# Designing a minibinder against a JAB1/MPN/MOV34 metalloenzyme domain

The target is a JAB1/MPN/MOV34 metalloenzyme domain-containing protein from Cystobacterineae.

Target sequence: MLALRRGGSEALIPPEVLARMIRHLEAAWPQEGCGVILRSGAGEGGSWRVIPLPNVSPTPHVAYAFAPEAWLQVCLDADARQEEVACVFHSHVDAPAVFSAEDRRQAAPSGIPLLPQVSYVVVAIRGGRAASASRSVWRAGDFQTVPLALADFRFEKPV

Starting binder: MDEFDELLELIEEYSKGRNGEPFRKLKRYFSFPRTFITNEEQYERFVKLFRKELKELIKKLEKR

Folding the sequences together gives this model.
Amino acid sequence: MLALRRGGSEALIPPEVLARMIRHLEAAWPQEGCGVILRSGAGEGGSWRVIPLPNVSPTPHVAYAFAPEAWLQVCLDADARQEEVACVFHSHVDAPAVFSAEDRRQAAPSGIPLLPQVSYVVVAIRGGRAASASRSVWRAGDFQTVPLALADFRFEKPV
Amino acid sequence: MDEFDELLELIEEYSKGRNGEPFRKLKRYFSFPRTFITNEEQYERFVKLFRKELKELIKKLEKR
């Protein structure tokens, strides 16, 4: 039986949460955007928050980096709110939404993930627009990458 | 051995105890962003914060 855990790195991300992430990443183009998605609560009733973070990489068109103090503030505030980092996300500018060798090295520099319960979302931004996305999860000793379906986030919910 | 490594050794000892989960979580919060540090001033502020948070967590849990 495939055990699909609903918590942690494999939880389904609500479409409105993905839309907020995408808007931030499109706005960062032609630089890589980045941030985290926080999750709280048990099961299907939990809440989700998107926290955009500045990209402070010295080469922001081809890499991302969090300011360490900004990351720590997000984590400590999340702890106080009983939230957890569920995803780290960033964009690739005019390049595919693959979890690259550099992305893997940053996530697991010794071959063991620094954040074992976090998934990584990469969004390909082509010409300022999201084109595709992937989600990578640590499983069975390696990152397993799957496509993440992009809904049409430009439509509001019907009233 | 630099101070970051000394703090890692200390938090690792606490993470092995019965109340180890908060220490394991704090260790992760400080391990990941180290990969983004690019200069010594940023490193020193980062290590100062790590020391502060670890000391506070030890104090909090030892009072119980």

All complexes here are computer models, so the structures and binding outcomes are predictions rather than measurements.

## 1. Phe30Trp and Gln42Arg

How does the starting design respond to Phe30Trp in helix 2 together with Gln42Arg in helix 3?

Result: The variant is expected to be a much weaker binder. Phe30 rests against target Leu72, whereas Trp30 finds no lasting contact. Position 42 trades target Pro68 for Val56, Ala67 and a salt bridge to Glu69. The larger ring may fit poorly, but either substitution could be responsible.

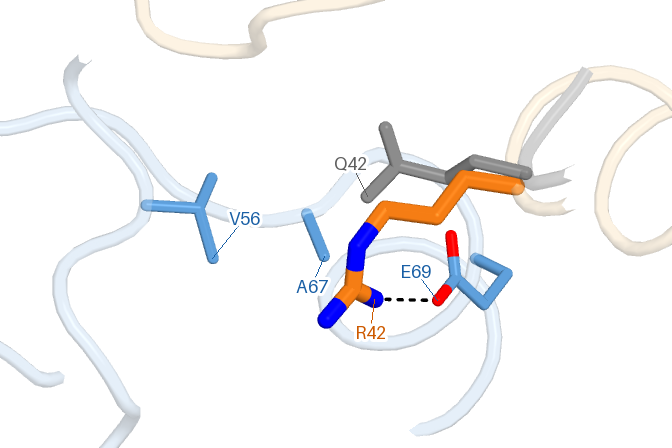
Gln42Arg near target Val56, Ala67 and Glu69, with the old side chain gray, the new one orange and target residues blue. Throughout, dashed lines are the polar contacts of just the one model drawn; the description keeps to bonds found in a majority of the models.

## 2. Gln42Glu

What does an acidic side chain do at binder position 42?

Result: Predicted binding is essentially unchanged. Gln42 lies against target Pro68 and Glu42 loses that contact, which suggests it contributes little. The starting design remains the baseline.

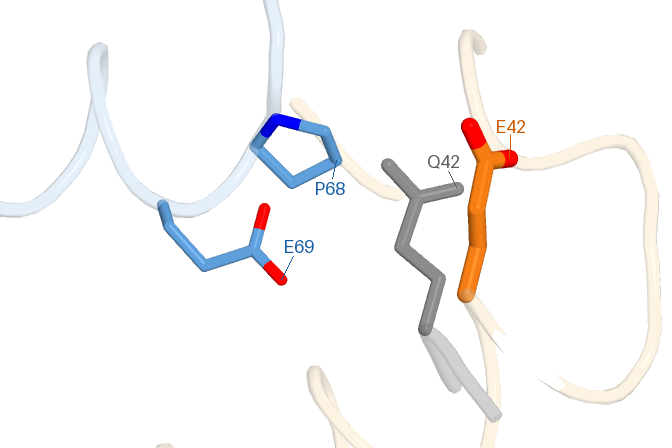
Gln42Glu beside target Pro68 and Glu69.

## 3. Leu49Ile

Does moving a side-chain branch, with Leu49Ile in helix 3, matter?

Result: The variant scores about level with the baseline and is not kept. Both isomers pack against target Leu72, so either hydrophobic shape seems to serve.

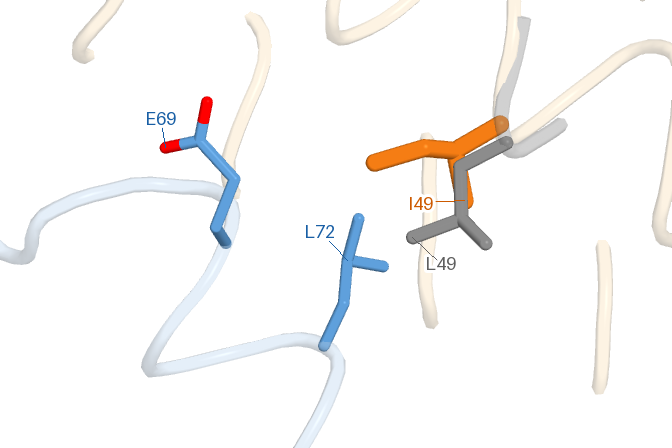
Leu49Ile with target Glu69 and Leu72.

## 4. Tyr29Arg

What follows when Tyr29Arg exchanges an aromatic ring in helix 2 for a positive charge?

Result: Little change in binding is expected, and Tyr29 stays. Tyrosine packs against target Cys75, Leu76 and Asp79 and hydrogen-bonds to Asp79. Arginine gives up Leu76 but forms a salt bridge with Asp79 and a hydrogen bond to the Cys75 backbone, plausibly an even trade. The backbone hydrogen bond to target Trp71 persists.

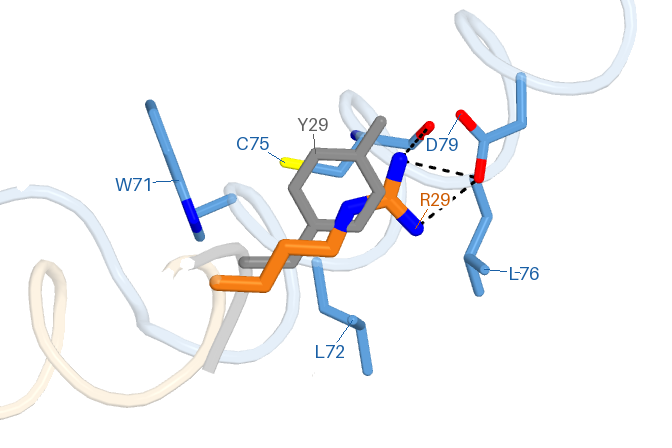
Tyr29Arg among target Trp71, Leu72, Cys75, Leu76 and Asp79.

## 5. Phe32Met

How does Phe32Met, which puts a flexible chain in place of a helix 2 ring, fare?

Result: It is predicted to diminish binding sharply. Phe32 nestles among target Phe66, Trp71, Leu114 and Leu115, while methionine reaches only Trp71 and Leu115. This hydrophobic pocket probably needs a broad, flat ring to fill it.

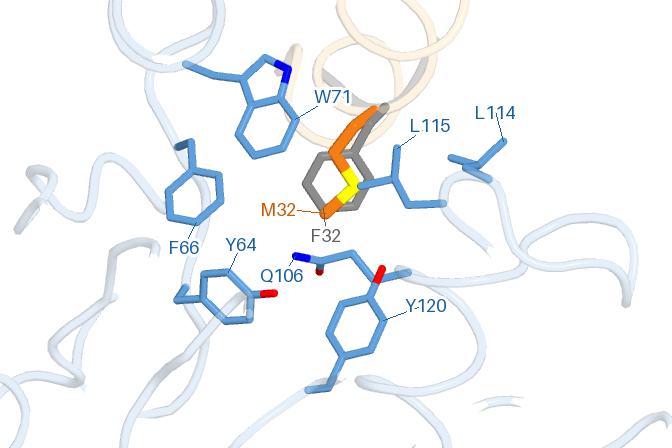
Phe32Met with target Phe66, Trp71, Leu114, Leu115 and their neighbors.

## 6. Phe46His

What is the effect of a smaller, more polar ring in helix 3, through Phe46His?

Result: The substitution is predicted to strengthen binding, and this variant becomes the baseline. Phe46 packs against target Pro68 and Leu72, yet His46 only grazes Leu72, and binder Gln42 also leaves Pro68. The contacts do not explain the gain, though phenylalanine may be too bulky here.

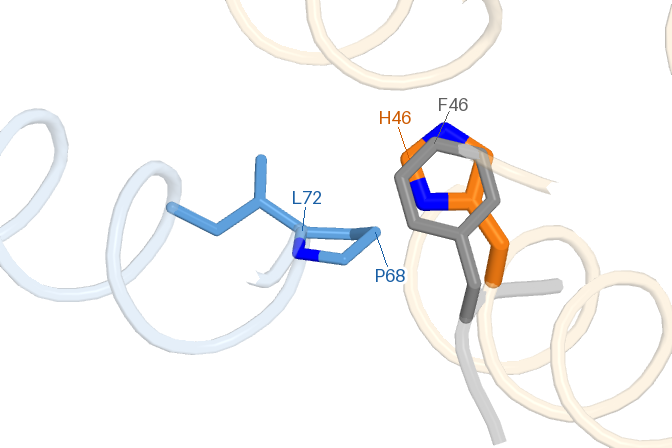
Phe46His next to target Pro68 and Leu72.

## 7. Phe32Ile and Phe36Leu

What happens when Phe32Ile and Phe36Leu make both of these helix 2 residues aliphatic?

Result: The pair is expected to hurt badly. Ile32 touches target Pro68 and Trp71 but misses Phe66, Leu114 and Leu115. Leu36 keeps target Tyr64, Ala65 and Gln106, but it too loses Phe66. The binder shifts, with Arg28 taking over from Lys25 in the salt bridge to target Asp79. An underfilled pocket would fit variant 5, although neither substitution is isolated.

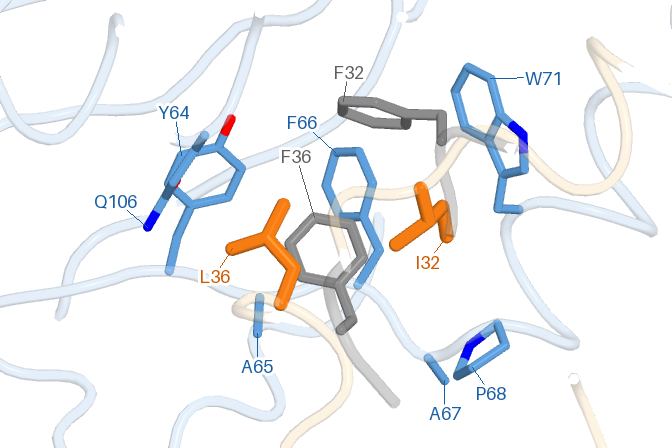
Phe32Ile and Phe36Leu near target Tyr64, Ala65, Phe66, Pro68, Trp71 and Gln106.

## 8. Leu26Asp and Pro33Lys

How do two new charges in helix 2, Leu26Asp and Pro33Lys, affect the design?

Result: The variant is far inferior by the score, and no reliable binding position emerges. In the baseline, Pro33 sits against target Pro68 and Trp71, while Leu26 has no consistent target contact. Lysine may be ill suited to that nonpolar surface, or aspartate may disturb the binder's own fold.

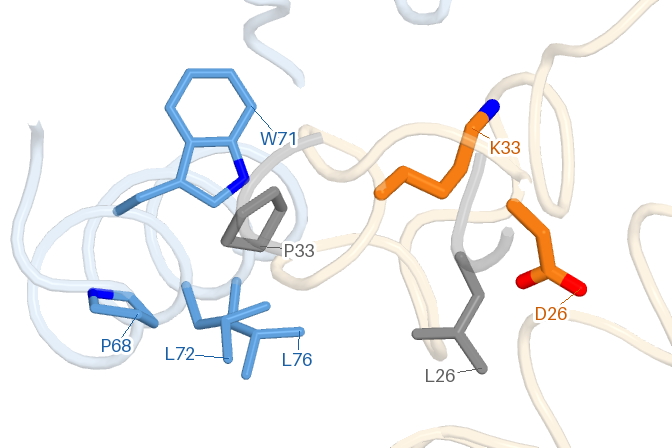
Pro33Lys and Leu26Asp laid onto the earlier pose, near target Pro68, Trp71, Leu72 and Leu76.

## 9. Arg28Glu and Phe36Gln

What comes of reversing a charge with Arg28Glu while making position 36 polar with Phe36Gln?

Result: Together they are predicted to boost binding, and both enter the baseline. Arg28 lies against target Leu115 and Pro116, and Glu28 keeps only Pro116. Phe36 packs against target Tyr64, Ala65, Phe66 and Gln106, whereas Gln36 hydrogen-bonds to Tyr64, Gln106 and the Phe66 backbone. Binder Thr35 also gains a backbone hydrogen bond to target Arg105. An amide may suit this partly polar edge, but the credit cannot be assigned to either substitution.

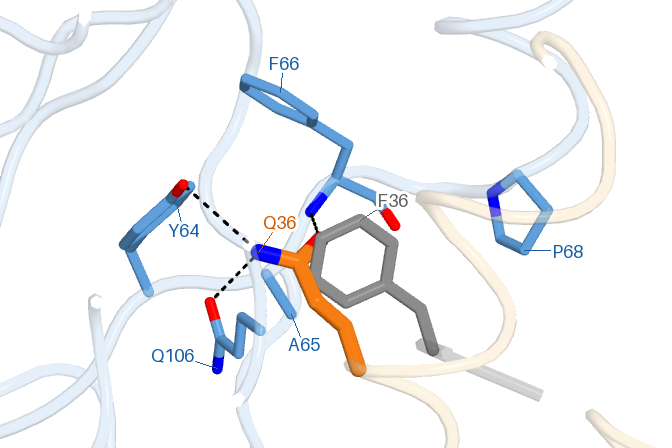
Phe36Gln among target Tyr64, Ala65, Phe66, Pro68 and Gln106.

## 10. Leu26Tyr

Does a larger side chain in helix 2, Leu26Tyr, make a difference?

Result: No real difference in binding is predicted, so Leu26 is retained. Tyrosine reaches target Leu76, which leucine does not, but binder Tyr29 loses its hydrogen bond and packing with target Asp79. The gain and loss may cancel.

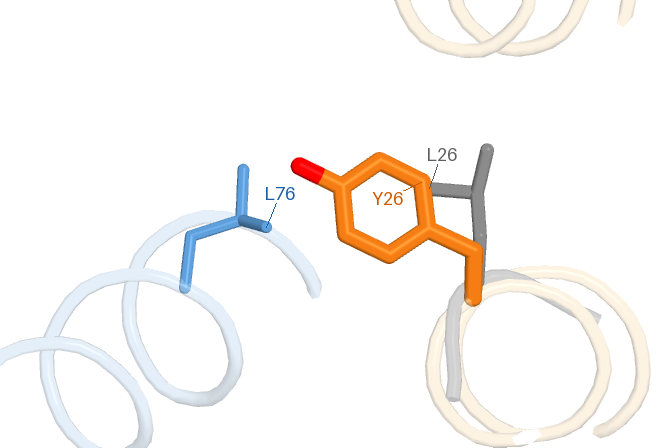
Leu26Tyr beside target Leu76.

## 11. His46Val

What does His46Val, a compact hydrophobic replacement, do to helix 3?

Result: This variant is expected to be a stronger binder and is the new baseline. His46 now only brushes target Pro68, whereas Val46 packs against Leu72. Binder Pro33 also reaches Leu72, and Phe32 regains target Leu114, although Tyr29 loses some contacts. Valine seems to offer a nonpolar surface without the bulk of the original phenylalanine.

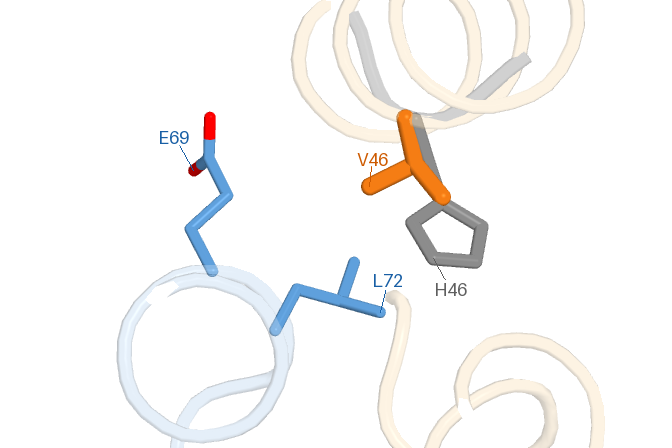
His46Val with target Glu69 and Leu72, the old binder laid onto the new pose.

## 12. Gln36Phe and Gln42Glu

Where does restoring a ring with Gln36Phe, alongside Gln42Glu, leave the design?

Result: Predicted binding holds roughly steady, and neither substitution is adopted. Gln36 in this baseline rests only on target Pro68, and Phe36 adds Ala65, Phe66 and Gln106. Position 42 touches Pro68 either way. Since Gln42Glu was neutral earlier, position 36 probably accepts either residue, which cautions against crediting glutamine alone in variant 9.

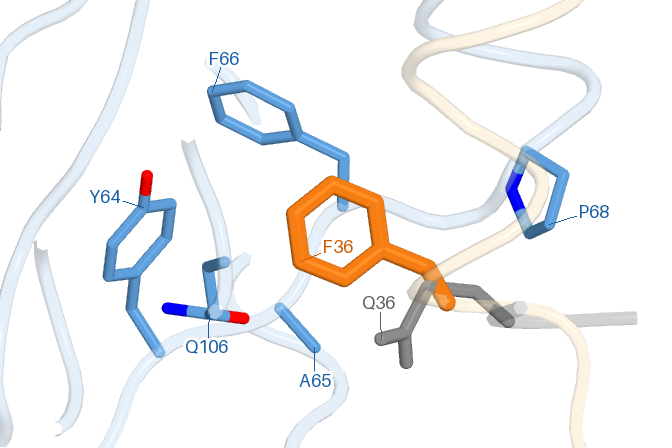
Gln36Phe with target Tyr64, Ala65, Phe66, Pro68 and Gln106.

## 13. Arg45Gly

What is the consequence of removing a helix 3 side chain with Arg45Gly?

Result: The substitution is predicted to weaken binding. Arg45 forms a salt bridge with target Glu69, and glycine makes no stable contact. The lost charge pair is a likely cause, and glycine may also loosen the helix.

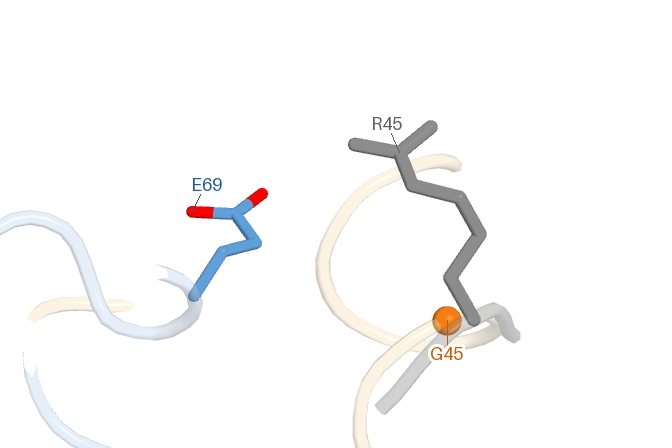
Arg45Gly opposite target Glu69.

## 14. Val46Ala

How does the binder respond when Val46Ala shrinks this position further?

Result: A much weaker binder is expected. Ala46 touches target Pro68 instead of Leu72, while binder Pro33 loses Leu72 and Phe32 loses target Leu114. New contacts by binder Tyr29 do not compensate. Position 46 apparently has an optimal size, with phenylalanine too large and alanine too small.

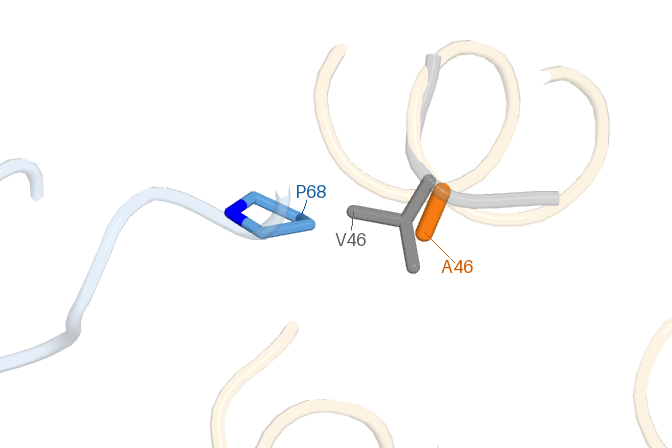
Val46Ala near target Pro68, the old binder laid onto the new pose.

## 15. Phe32Leu

How does a branched hydrophobic residue perform in helix 2, with Phe32Leu?

Result: It is inferior to the baseline by the score. Leucine keeps target Trp71 but loses Phe66, Leu114 and Leu115. As with methionine, hydrophobicity alone seems insufficient for this pocket.

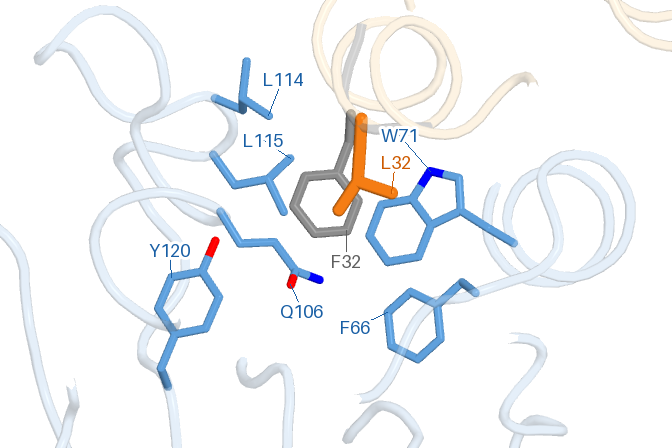
Phe32Leu with target Phe66, Trp71, Leu114, Leu115 and nearby residues.

## 16. Phe32Lys

And what of Phe32Lys, which puts a long, charged chain at the same position?

Result: This substitution is expected to hurt. Lysine lies against target Phe66 and Trp71 but misses Leu114 and Leu115, and binder Ile37 slips off target Pro68. A slender chain probably cannot fill the space the ring occupies.

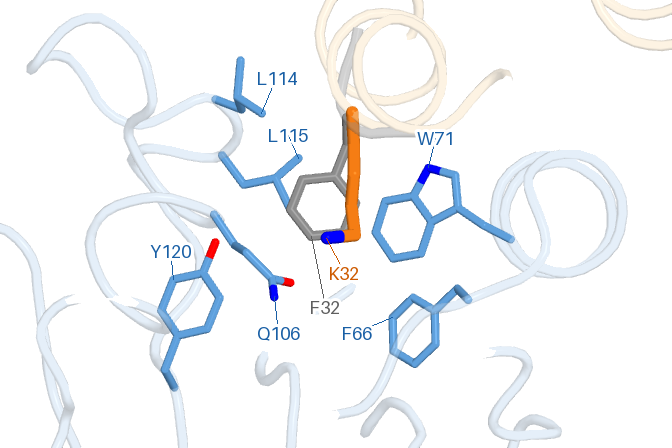
Phe32Lys amid target residues including Phe66, Trp71, Leu114 and Leu115.

## 17. Ile37Trp

What does Ile37Trp do in the loop between helices 2 and 3?

Result: It is predicted to diminish binding greatly. Both residues pack against target Pro68, while binder Gln36 moves from Pro68 toward Ala65 and the Phe66 backbone. These contacts leave so large a drop unexplained, though the bulky indole may strain the loop.

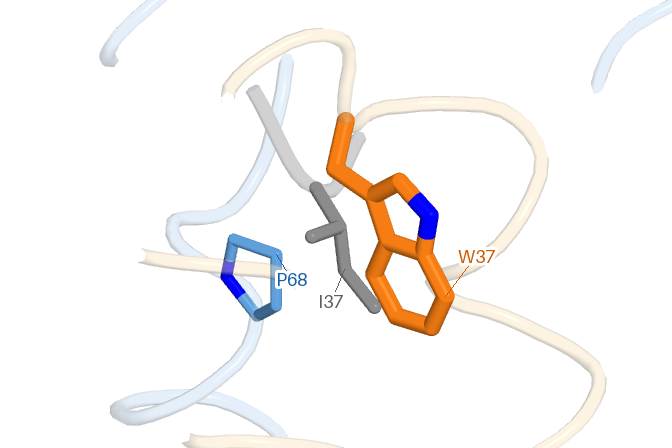
Ile37Trp against target Pro68.

## 18. Arg24Gly and Glu53Met

How do Arg24Gly in helix 2 and Glu53Met in helix 3 act together?

Result: The pair is far inferior by the score, and the model cannot place the binder with confidence. In the baseline, Arg24 only skims target Gln117, and Glu53 packs against target Leu76. Glycine might destabilize helix 2, but the two effects cannot be separated.

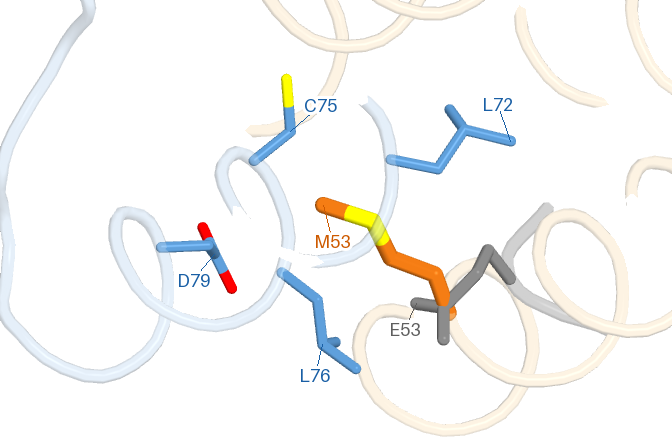
Glu53Met near target Leu72, Cys75, Leu76 and Asp79.

## 19. Leu49Glu

What happens when Leu49Glu introduces a carboxylate into helix 3?

Result: Binding is predicted to weaken greatly. Leu49 covers target Leu72 and Leu76, whereas glutamate makes only glancing contact with Leu76. Since isoleucine was tolerated, this position probably needs a nonpolar side chain.

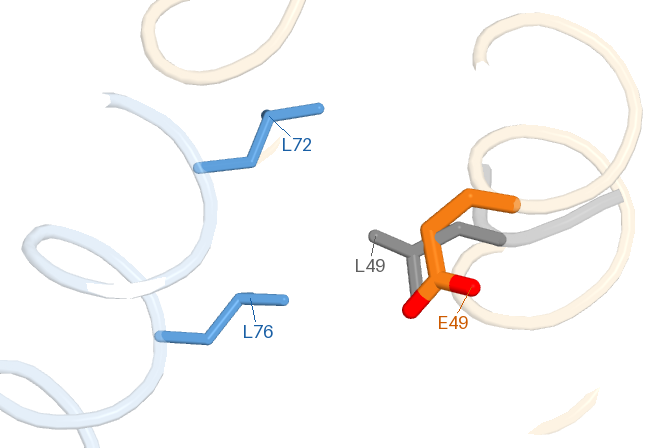
Leu49Glu facing target Leu72 and Leu76.

## The best design

Variant 11 is the best overall, carrying Arg28Glu, Phe36Gln and Phe46Val relative to the start. It is expected to be a much stronger binder than the starting design, and its interface is modeled with confidence.

Final binder: MDEFDELLELIEEYSKGRNGEPFRKLKEYFSFPRTQITNEEQYERVVKLFRKELKELIKKLEKR

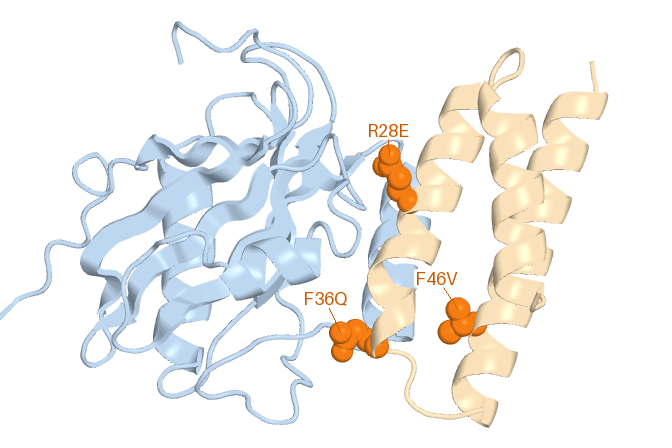
The final complex, with the target pale blue, the binder pale orange and the side chains that differ from the start as orange spheres.

## What this target wants

The predictions favor a hydrophobic center. Binder position 32 does best as phenylalanine, filling the pocket of target Phe66, Trp71, Leu114 and Leu115. Along the target helix bearing Pro68, Leu72 and Leu76, they favor valine at binder position 46 and leucine or isoleucine at 49. Binder Phe30, Pro33 and Ile37 complete this surface, although the first two were changed only in pairs.

At the rim, the predictions favor Arg45 opposite target Glu69, and either tyrosine or arginine at 29 near target Asp79, which binder Lys25 also engages. Glu28 and Gln36 help as a pair, though position 36 appears to accept phenylalanine too. Position 42 tolerates glutamate, and 26 tolerates tyrosine.

They disfavor replacing the ring at 32, alanine or phenylalanine at 46, an acidic residue at 49, tryptophan at 37 and glycine at 45.